# Side-chain swaps in a minibinder against a DUF982 domain-containing protein

The target is a DUF982 domain-containing protein from the Rhizobium/Agrobacterium group, and the sequence used here may cover only one domain of it. The site comprises two helical stretches, the loop between them and a few other loop residues.

Target sequence: MHPNEICNPTEIQWQPVIVKLRGGGERTICGPLQGFEILSLHMVSPNSNICANAARCCRLALERKIPPEQARQAFIAATMDQELRAN

Starting minibinder, 93 residues: FEKQFREAKRLEKEKKYIKSLGALMDLRMALADAKDAMMEEAKGSKKAERRIRKEYKKNMDRAKKMFRKVSKLLRAQAAARAASGEPPEALDN

In silico complex, binder last:
């Protein structure tokens, strides 16, 4: 738990992505672990194909099997999803 | 779903944190699939739908709590390795 939620240099990183959560809160997401947390804790439909793909990519990036940028792109696609904010 | 909860906990106890997080995400997806199937079967019965949603929320809250714990453990492990000067290792030990 990071009170400031600033990028941790000891974690795998990607270029930061800002996401908005229900209630208007914002989070800066600095890498696949933080992305995996958003997908796991804050998504309305965790079993959607776009969420499942993003989660898979974040896990693979954490395992160092794919570049973090590939997981970042999948994460952006899932969090730009219209349903995340409508419900 | 108790089997999948036990597997995630076993992985956590073995300090295989990335694998534990993966198991919890798989479990959350399976819970959602089961909820969707039960909701379709119960279509037209608001009482059954409320029961299904309540059970789903209970299981999801449990899975989320475990996920938060394992994420914290993974971060603590990474911080400890950095503080000791050890090279980063794959986060799935």
């Amino acid at each position: 738990m990071h009170p400031n939620e600033i990028c941790n240099p000891t974690e795998i990183q990607w270029q930061p992505v800002i996401v908005k959560l229900r209630g208007g809160g914002e989070r800066t997401i600095c890498g696949p672990l933080q992305g995996f947390e958003i997908l796991s804790l804050h998504m309305v439909s965790p079993n959607s194909n776009i969420c499942a793909n993003a989660a898979r990519c974040c896990r693979l990036a954490l395992e160092r099997k794919i570049p973090p940028e590939q997981a970042r792109q999948a994460f952006i696609a899932a969090t730009m999803d219209q349903e995340l904010r409508a419900n | 779903f108790e089997k999948q909860f036990r597997e995630a906990k076993r992985l956590e106890k073995e300090k295989k944190y990335i694998k534990s997080l993966g198991a919890l995400m798989d479990l959350r997806m399976a819970l959602a699939d089961a909820k969707d199937a039960m909701m379709e079967e119960a279509k037209g019965s608001k009482k059954a739908e409320r029961r299904i949603r309540k059970e789903y929320k209970k299981n999801m809250d449990r899975a989320k709590k475990m996920f938060r714990k394992v994420s914290k453990l993974l971060r603590a492990q990474a911080a400890a390795r950095a503080a000791s000067g050890e090279p980063p290792e794959a986060l799935d030990n």

The binder's second helix lies across target Phe36, Leu39, Ser40, Ala52 and Ala55 and reaches the loop residues Pro46 and Asn47. Its third helix runs past target Leu41, Glu37 and Leu33 toward Thr10 and Glu11. All structures and binding effects described here are computed rather than measured.

Each variant makes one swap in the template, meaning the best design so far, which is initially the starting sequence. A swap is carried forward only if it improves predicted binding.

## 1. D26F

Binder Asp26, in the second helix, only grazes target Arg59 and is swapped for phenylalanine. The predicted effect of D26F on binding, judged against the template, is a large reduction. Phe26 finds no steady partner, and binder Arg28 loses its packing against target Pro46. The swap may strand a hydrophobic ring where an acid better suits the nearby positive charge.

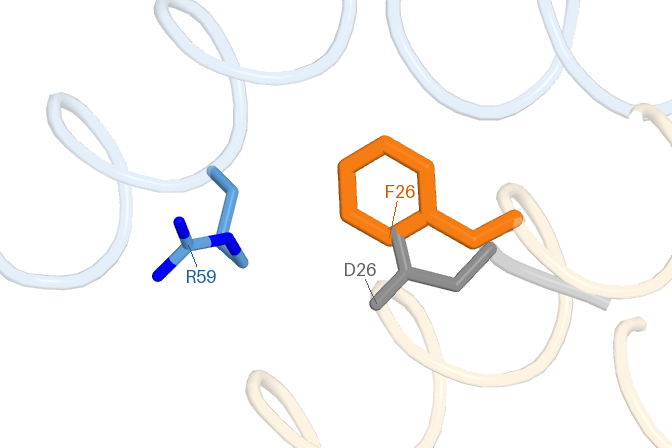
D26F beside target Arg59, with the old side chain in gray, the new one in orange and the target in blue. In every panel, a dashed line is a polar contact in that particular model; the text goes by what most predictions agree on, which may be fewer bonds.

## 2. D33N

Binder Asp33, which hydrogen-bonds from the second helix to target Asn47, becomes its uncharged counterpart, asparagine. Next to the template, the D33N variant is predicted to bind the target worse. Asn33 keeps the hydrogen bond and also rests against Asn47, so the contacts do not explain the loss.

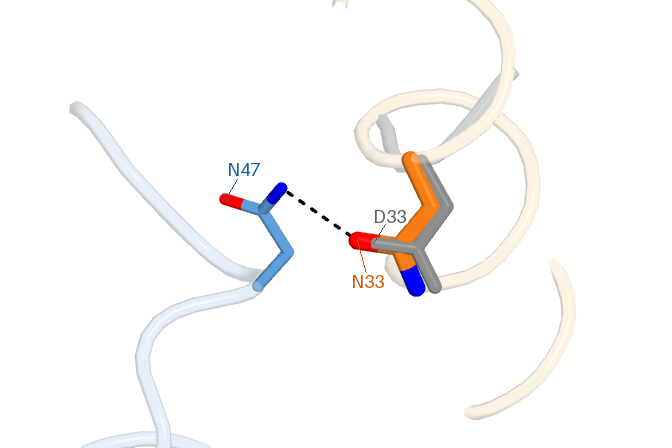
D33N with target Asn47.

## 3. D33T

Threonine now replaces binder Asp33, the same hydrogen-bond partner of target Asn47. What D33T does to modelled binding, relative to the template, is essentially nothing. Thr33 preserves the bond. A negative charge therefore seems dispensable here, and its removal alone cannot account for the asparagine result.

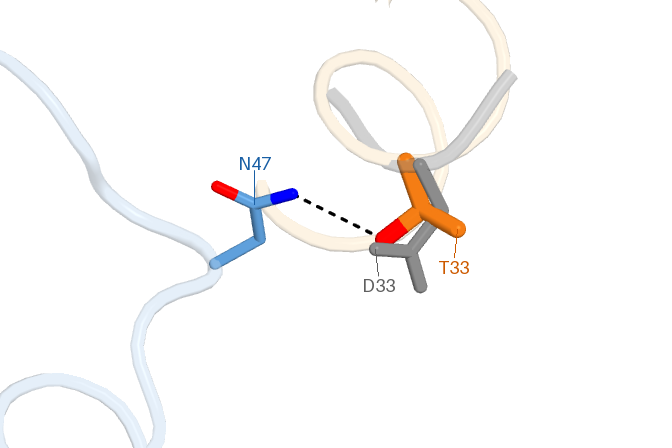
D33T with target Asn47.

## 4. A32F

Binder Ala32, lying against target Pro46 and Asn47, is enlarged to phenylalanine. According to the prediction, A32F makes the binder no better or worse at holding the target. The ring additionally reaches target Ser45, binder Arg28 gains a hydrogen bond to the backbone of target Met43, and binder Met29 meets Pro46. However, binder Asp36 loses its bond to Asn47, so gains and losses may cancel.

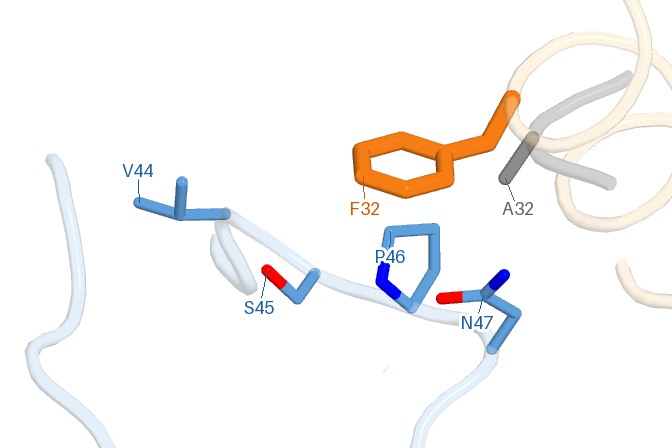
A32F alongside target Val44, Ser45, Pro46 and Asn47.

## 5. M25F

Binder Met25 projects from the second helix onto target Phe36, Leu39, Ser40 and Ala55, and is swapped for phenylalanine. The computed interaction between the target and the M25F variant benefits. Phe25 keeps those partners and adds target Cys51 and Ala52, although binder Ala32 slips off target Pro46. A broad, rigid ring probably fills this largely nonpolar patch more completely than flexible methionine. M25F enters the template.

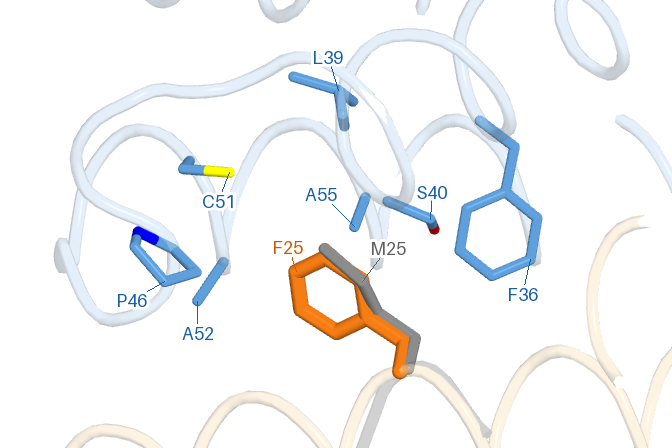
M25F among target Phe36, Leu39, Ser40, Cys51, Ala52 and Ala55.

## 6. D36T

Binder Asp36, also hydrogen-bonded to target Asn47, becomes threonine. The effect of D36T on predicted binding, judged against the new template, is neutral. Thr36 only brushes Asn47, which suggests that the lost bond contributes little, perhaps because water can substitute for it.

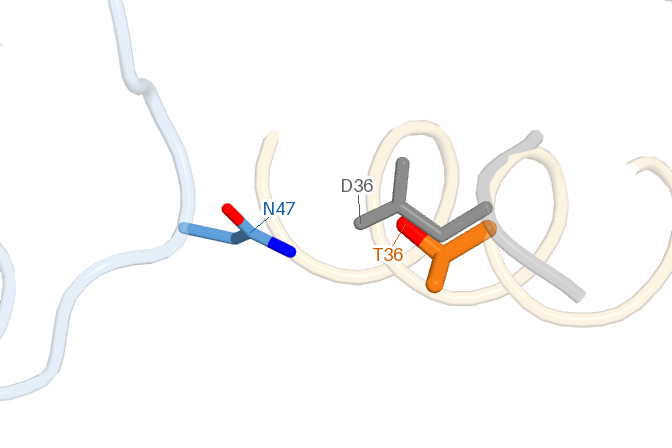
D36T with target Asn47.

## 7. K64R

Arginine replaces binder Lys64, a third-helix residue that lies against target Leu41, hydrogen-bonds to its backbone and sits near target Arg85. Next to the template, the K64R variant is expected to bind about equally well. Arg64 retains the packing but not the bond, which thus appears inessential. Its positive charge remains close to that of Arg85.

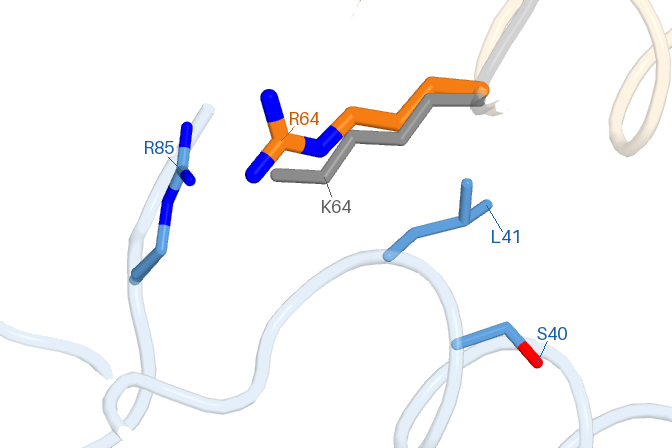
K64R near target Ser40, Leu41 and Arg85.

## 8. F67L

Binder Phe67, in the third helix, contacts target Phe36, Glu37, Ser40 and Leu41 and is swapped for leucine. What F67L does to predicted binding, relative to the template, is improve it. Leu67 touches only Ser40 and Leu41, so added contact is not the reason. The smaller side chain may let the helices settle more comfortably against the target. F67L joins M25F in the template.

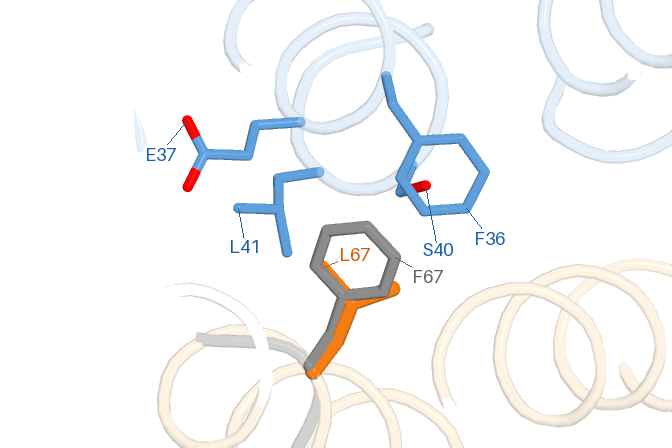
F67L facing target Phe36, Glu37, Ser40 and Leu41.

## 9. F25L

Leucine replaces binder Phe25, which spans target Phe36, Leu39, Ser40, Cys51, Ala52 and Ala55. According to the prediction, F25L makes the binder much worse at holding the target. Leu25 reaches only Phe36 and Ala55, and binder Met29 loses contact with target Asn47. Hydrophobicity alone seems insufficient without the reach of the ring.

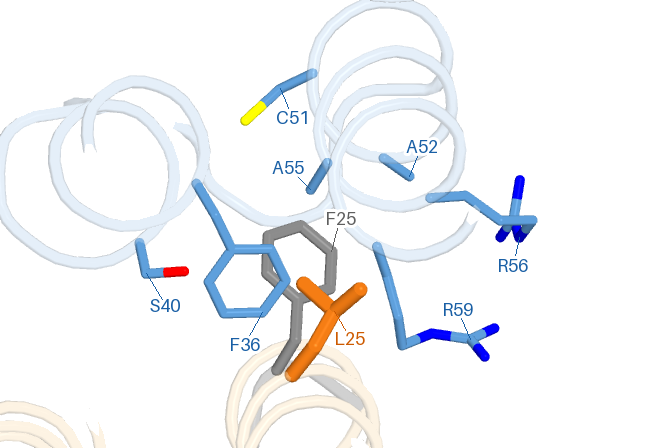
F25L among target Phe36, Ser40, Cys51, Ala52 and Ala55.

## 10. R28I

Binder Arg28 lies against target Ser40 and Pro46 and hydrogen-bonds to the Ser40 backbone; here it becomes isoleucine. The modelled interaction between the target and the R28I variant benefits. Ile28 gives up the bond but keeps both packing partners. A compact nonpolar group plausibly covers this spot without the cost of ordering and partly burying a long, charged chain. R28I is carried forward with M25F/F67L.

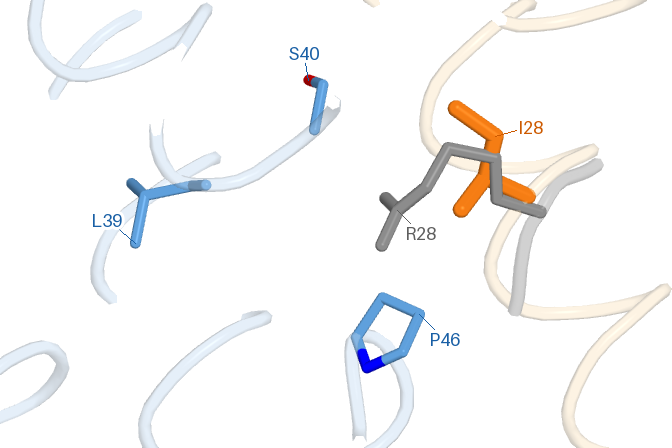
R28I beside target Leu39, Ser40 and Pro46.

## 11. L21F

Binder Leu21, resting on target Phe36 from the second helix, is swapped for phenylalanine. The computed effect of L21F on binding, judged against the template, is a large reduction. Phe21 touches target Leu33 and Glu37 as well as Phe36. The wider contact does not itself explain the loss, but the ring may crowd the interface or screen Glu37 from water.

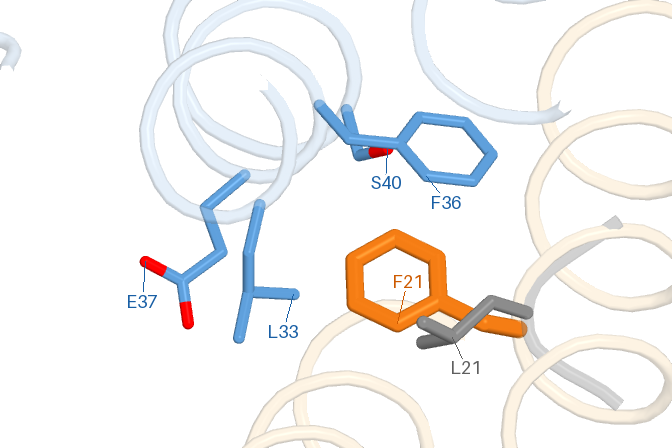
L21F facing target Leu33, Phe36, Glu37 and Ser40.

## 12. D92N

Binder Asp92, in the C-terminal loop, sits near the similarly charged target Glu63 and becomes asparagine. Next to the template, the D92N variant is predicted to bind about equally well. Asn92 makes no lasting contact. Any repulsion it removes is probably weak, as would be usual in a mobile, solvated tail.

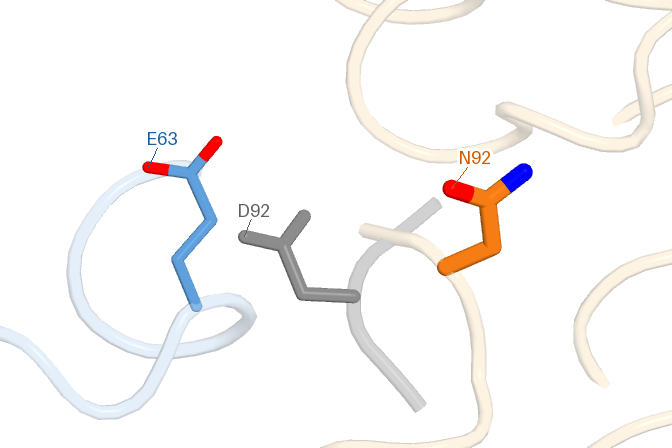
D92N with target Glu63.

## 13. P88W

Tryptophan replaces binder Pro88, a loop residue in marginal contact with target Arg64. What P88W does to computed binding, relative to the template, is essentially nothing. Yet Trp88 lies against target Thr10, Glu11, Ile12, Leu62 and Arg64 and hydrogen-bonds to the Leu62 backbone, while binder Glu89 also meets Arg64. The cost of pinning down the tail may offset these contacts.

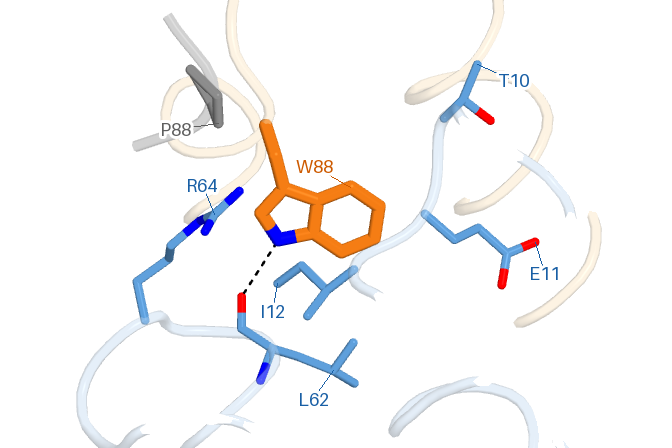
P88W with target Thr10, Glu11, Ile12, Leu62 and Arg64.

## 14. I28Y

Binder Ile28, which covers target Ser40 and Pro46, is swapped for tyrosine. According to the prediction, I28Y makes the binder worse at holding the target. Tyr28 has the same partners, and binder Phe25 gains contact with Pro46. Taken with the arginine comparison, this suggests that the position prefers a compact aliphatic group to a longer one with a polar tip.

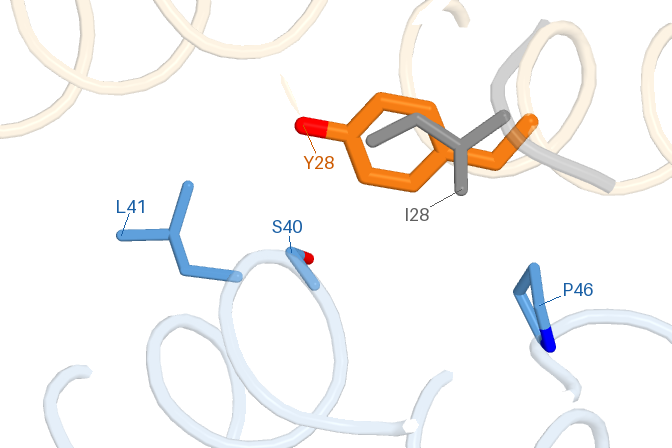
I28Y beside target Ser40, Leu41 and Pro46.

## 15. P88E

Binder Pro88, which just skims target Arg64, now becomes glutamate. The predicted interaction between the target and the P88E variant is essentially unaffected. Glu88 forms neither a salt bridge with Arg64 nor any other persistent contact, and probably stays in solvent.

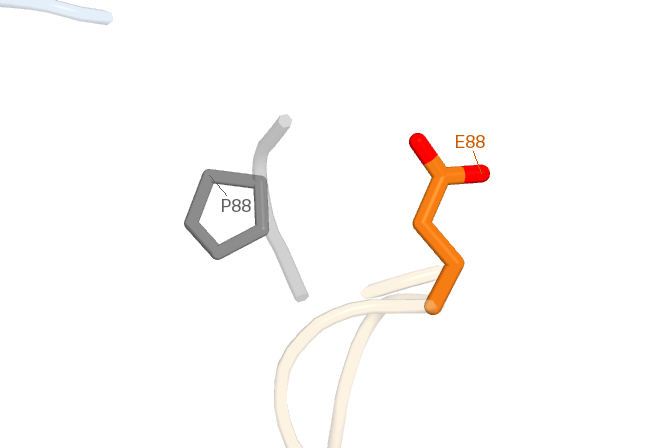
P88E, with the old binder laid onto the new pose and no target residue close enough to draw.

## 16. A78I

Binder Ala78, in the third helix, lightly touches target Thr10 and is enlarged to isoleucine. The modelled effect of A78I on binding, judged against the template, is neutral. Ile78 now sits against Thr10, but this small peripheral contact seems to add little.

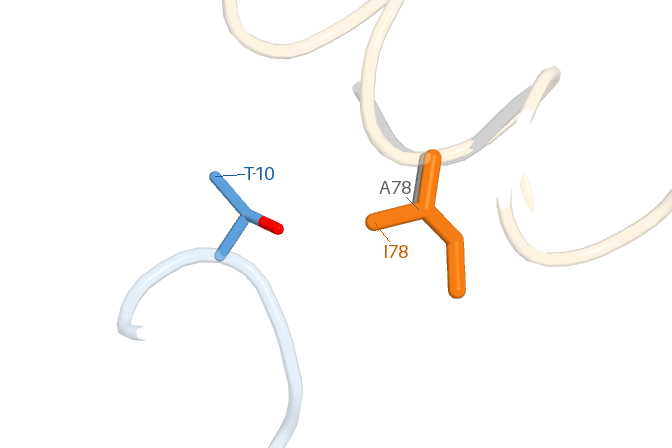
A78I with target Thr10.

## 17. A79Y

The neighboring binder Ala79, likewise just within reach of target Thr10, becomes tyrosine. Next to the template, the A79Y variant is expected to bind about equally well. Tyr79 still only grazes Thr10, so its extra bulk appears to go unused.

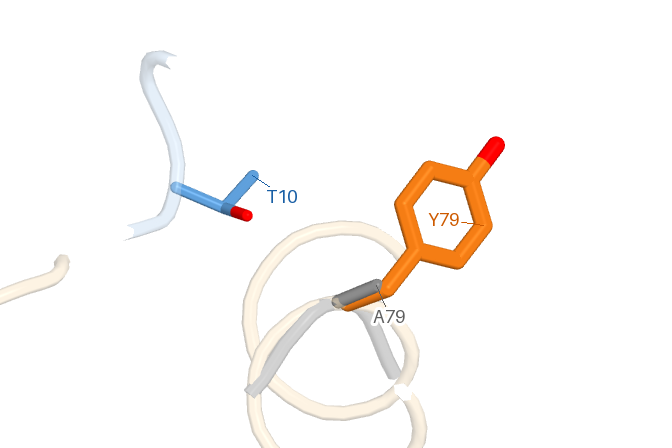
A79Y with target Thr10.

## 18. F25K

Lysine replaces binder Phe25 on the patch formed by target Phe36, Leu39, Ser40, Cys51, Ala52 and Ala55. What F25K does to predicted binding, relative to the template, is reduce it sharply. Lys25 keeps only Phe36, Ser40 and Ala55. Binder Ile28 and Ala32 lose target Pro46, and binder Met29 shifts from Ala52 to Pro46. A slender, charged chain likely both underfills the patch and is costly to bury there.

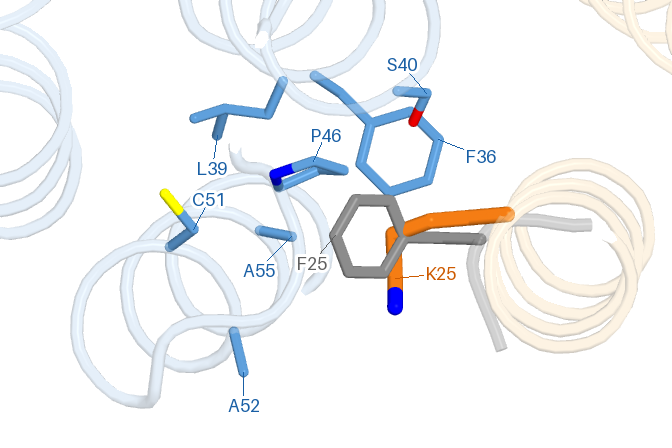
F25K among target Phe36, Leu39, Ser40, Pro46, Cys51, Ala52 and Ala55.

## 19. L67F

Binder Leu67, in contact with target Ser40 and Leu41, reverts to phenylalanine, this time with Ile28 present. According to the prediction, L67F makes the binder much worse at holding the target. Phe67 regains target Phe36 and Glu37, but binder Phe25 loses target Leu39. The larger residue may disturb the seating of Phe25, although that would depend on the surroundings, since both rings coexist with the Leu39 contact in variant 5.

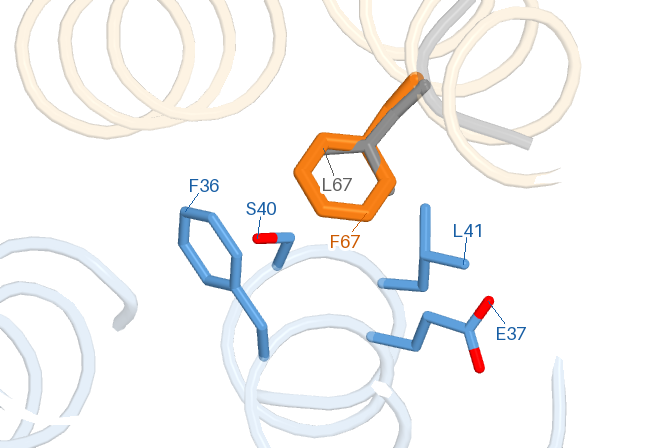
L67F facing target Phe36, Glu37, Ser40 and Leu41.

## The resulting design and the target's preferences

The best design is M25F/R28I/F67L, reached in variant 10. It is predicted to bind far better than the starting design, and its interface is modelled with confidence.

Final sequence: FEKQFREAKRLEKEKKYIKSLGALFDLIMALADAKDAMMEEAKGSKKAERRIRKEYKKNMDRAKKMLRKVSKLLRAQAAARAASGEPPEALDN

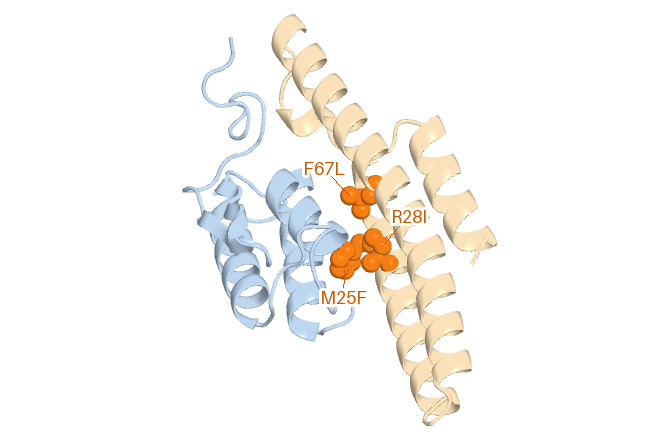
The whole final complex, with the target in pale blue, the binder in pale orange and the M25F/R28I/F67L side chains as orange spheres.

The predictions favor a closely fitted hydrophobic cluster around target Phe36 and Ser40. Binder position 25 does best with phenylalanine, which extends from these residues to target Cys51, Ala52 and Ala55. Its neighbors do best with medium-sized aliphatic side chains: Leu21 on target Phe36, Ile28 on target Ser40 and Pro46, and Leu67 on target Ser40 and Leu41.

Polar contacts flank this cluster. Binder Asp33 and Asp36 hydrogen-bond to target Asn47, and either can become threonine with little predicted change. Binder Ser71 hydrogen-bonds to target Glu37, and binder Arg75 forms salt bridges with target Glu11 and Glu37, although no variant tests their importance. Swaps at binder positions 32, 64, 78, 79, 88 and 92 bring no clear computed gain, even where they add contacts.

The predictions disfavor leucine or lysine at binder position 25, phenylalanine at 21, 26 or 67, tyrosine at 28 and asparagine at 33. Among the side chains tried, they favor one well-seated aromatic ring at position 25, with compact nonpolar residues around it.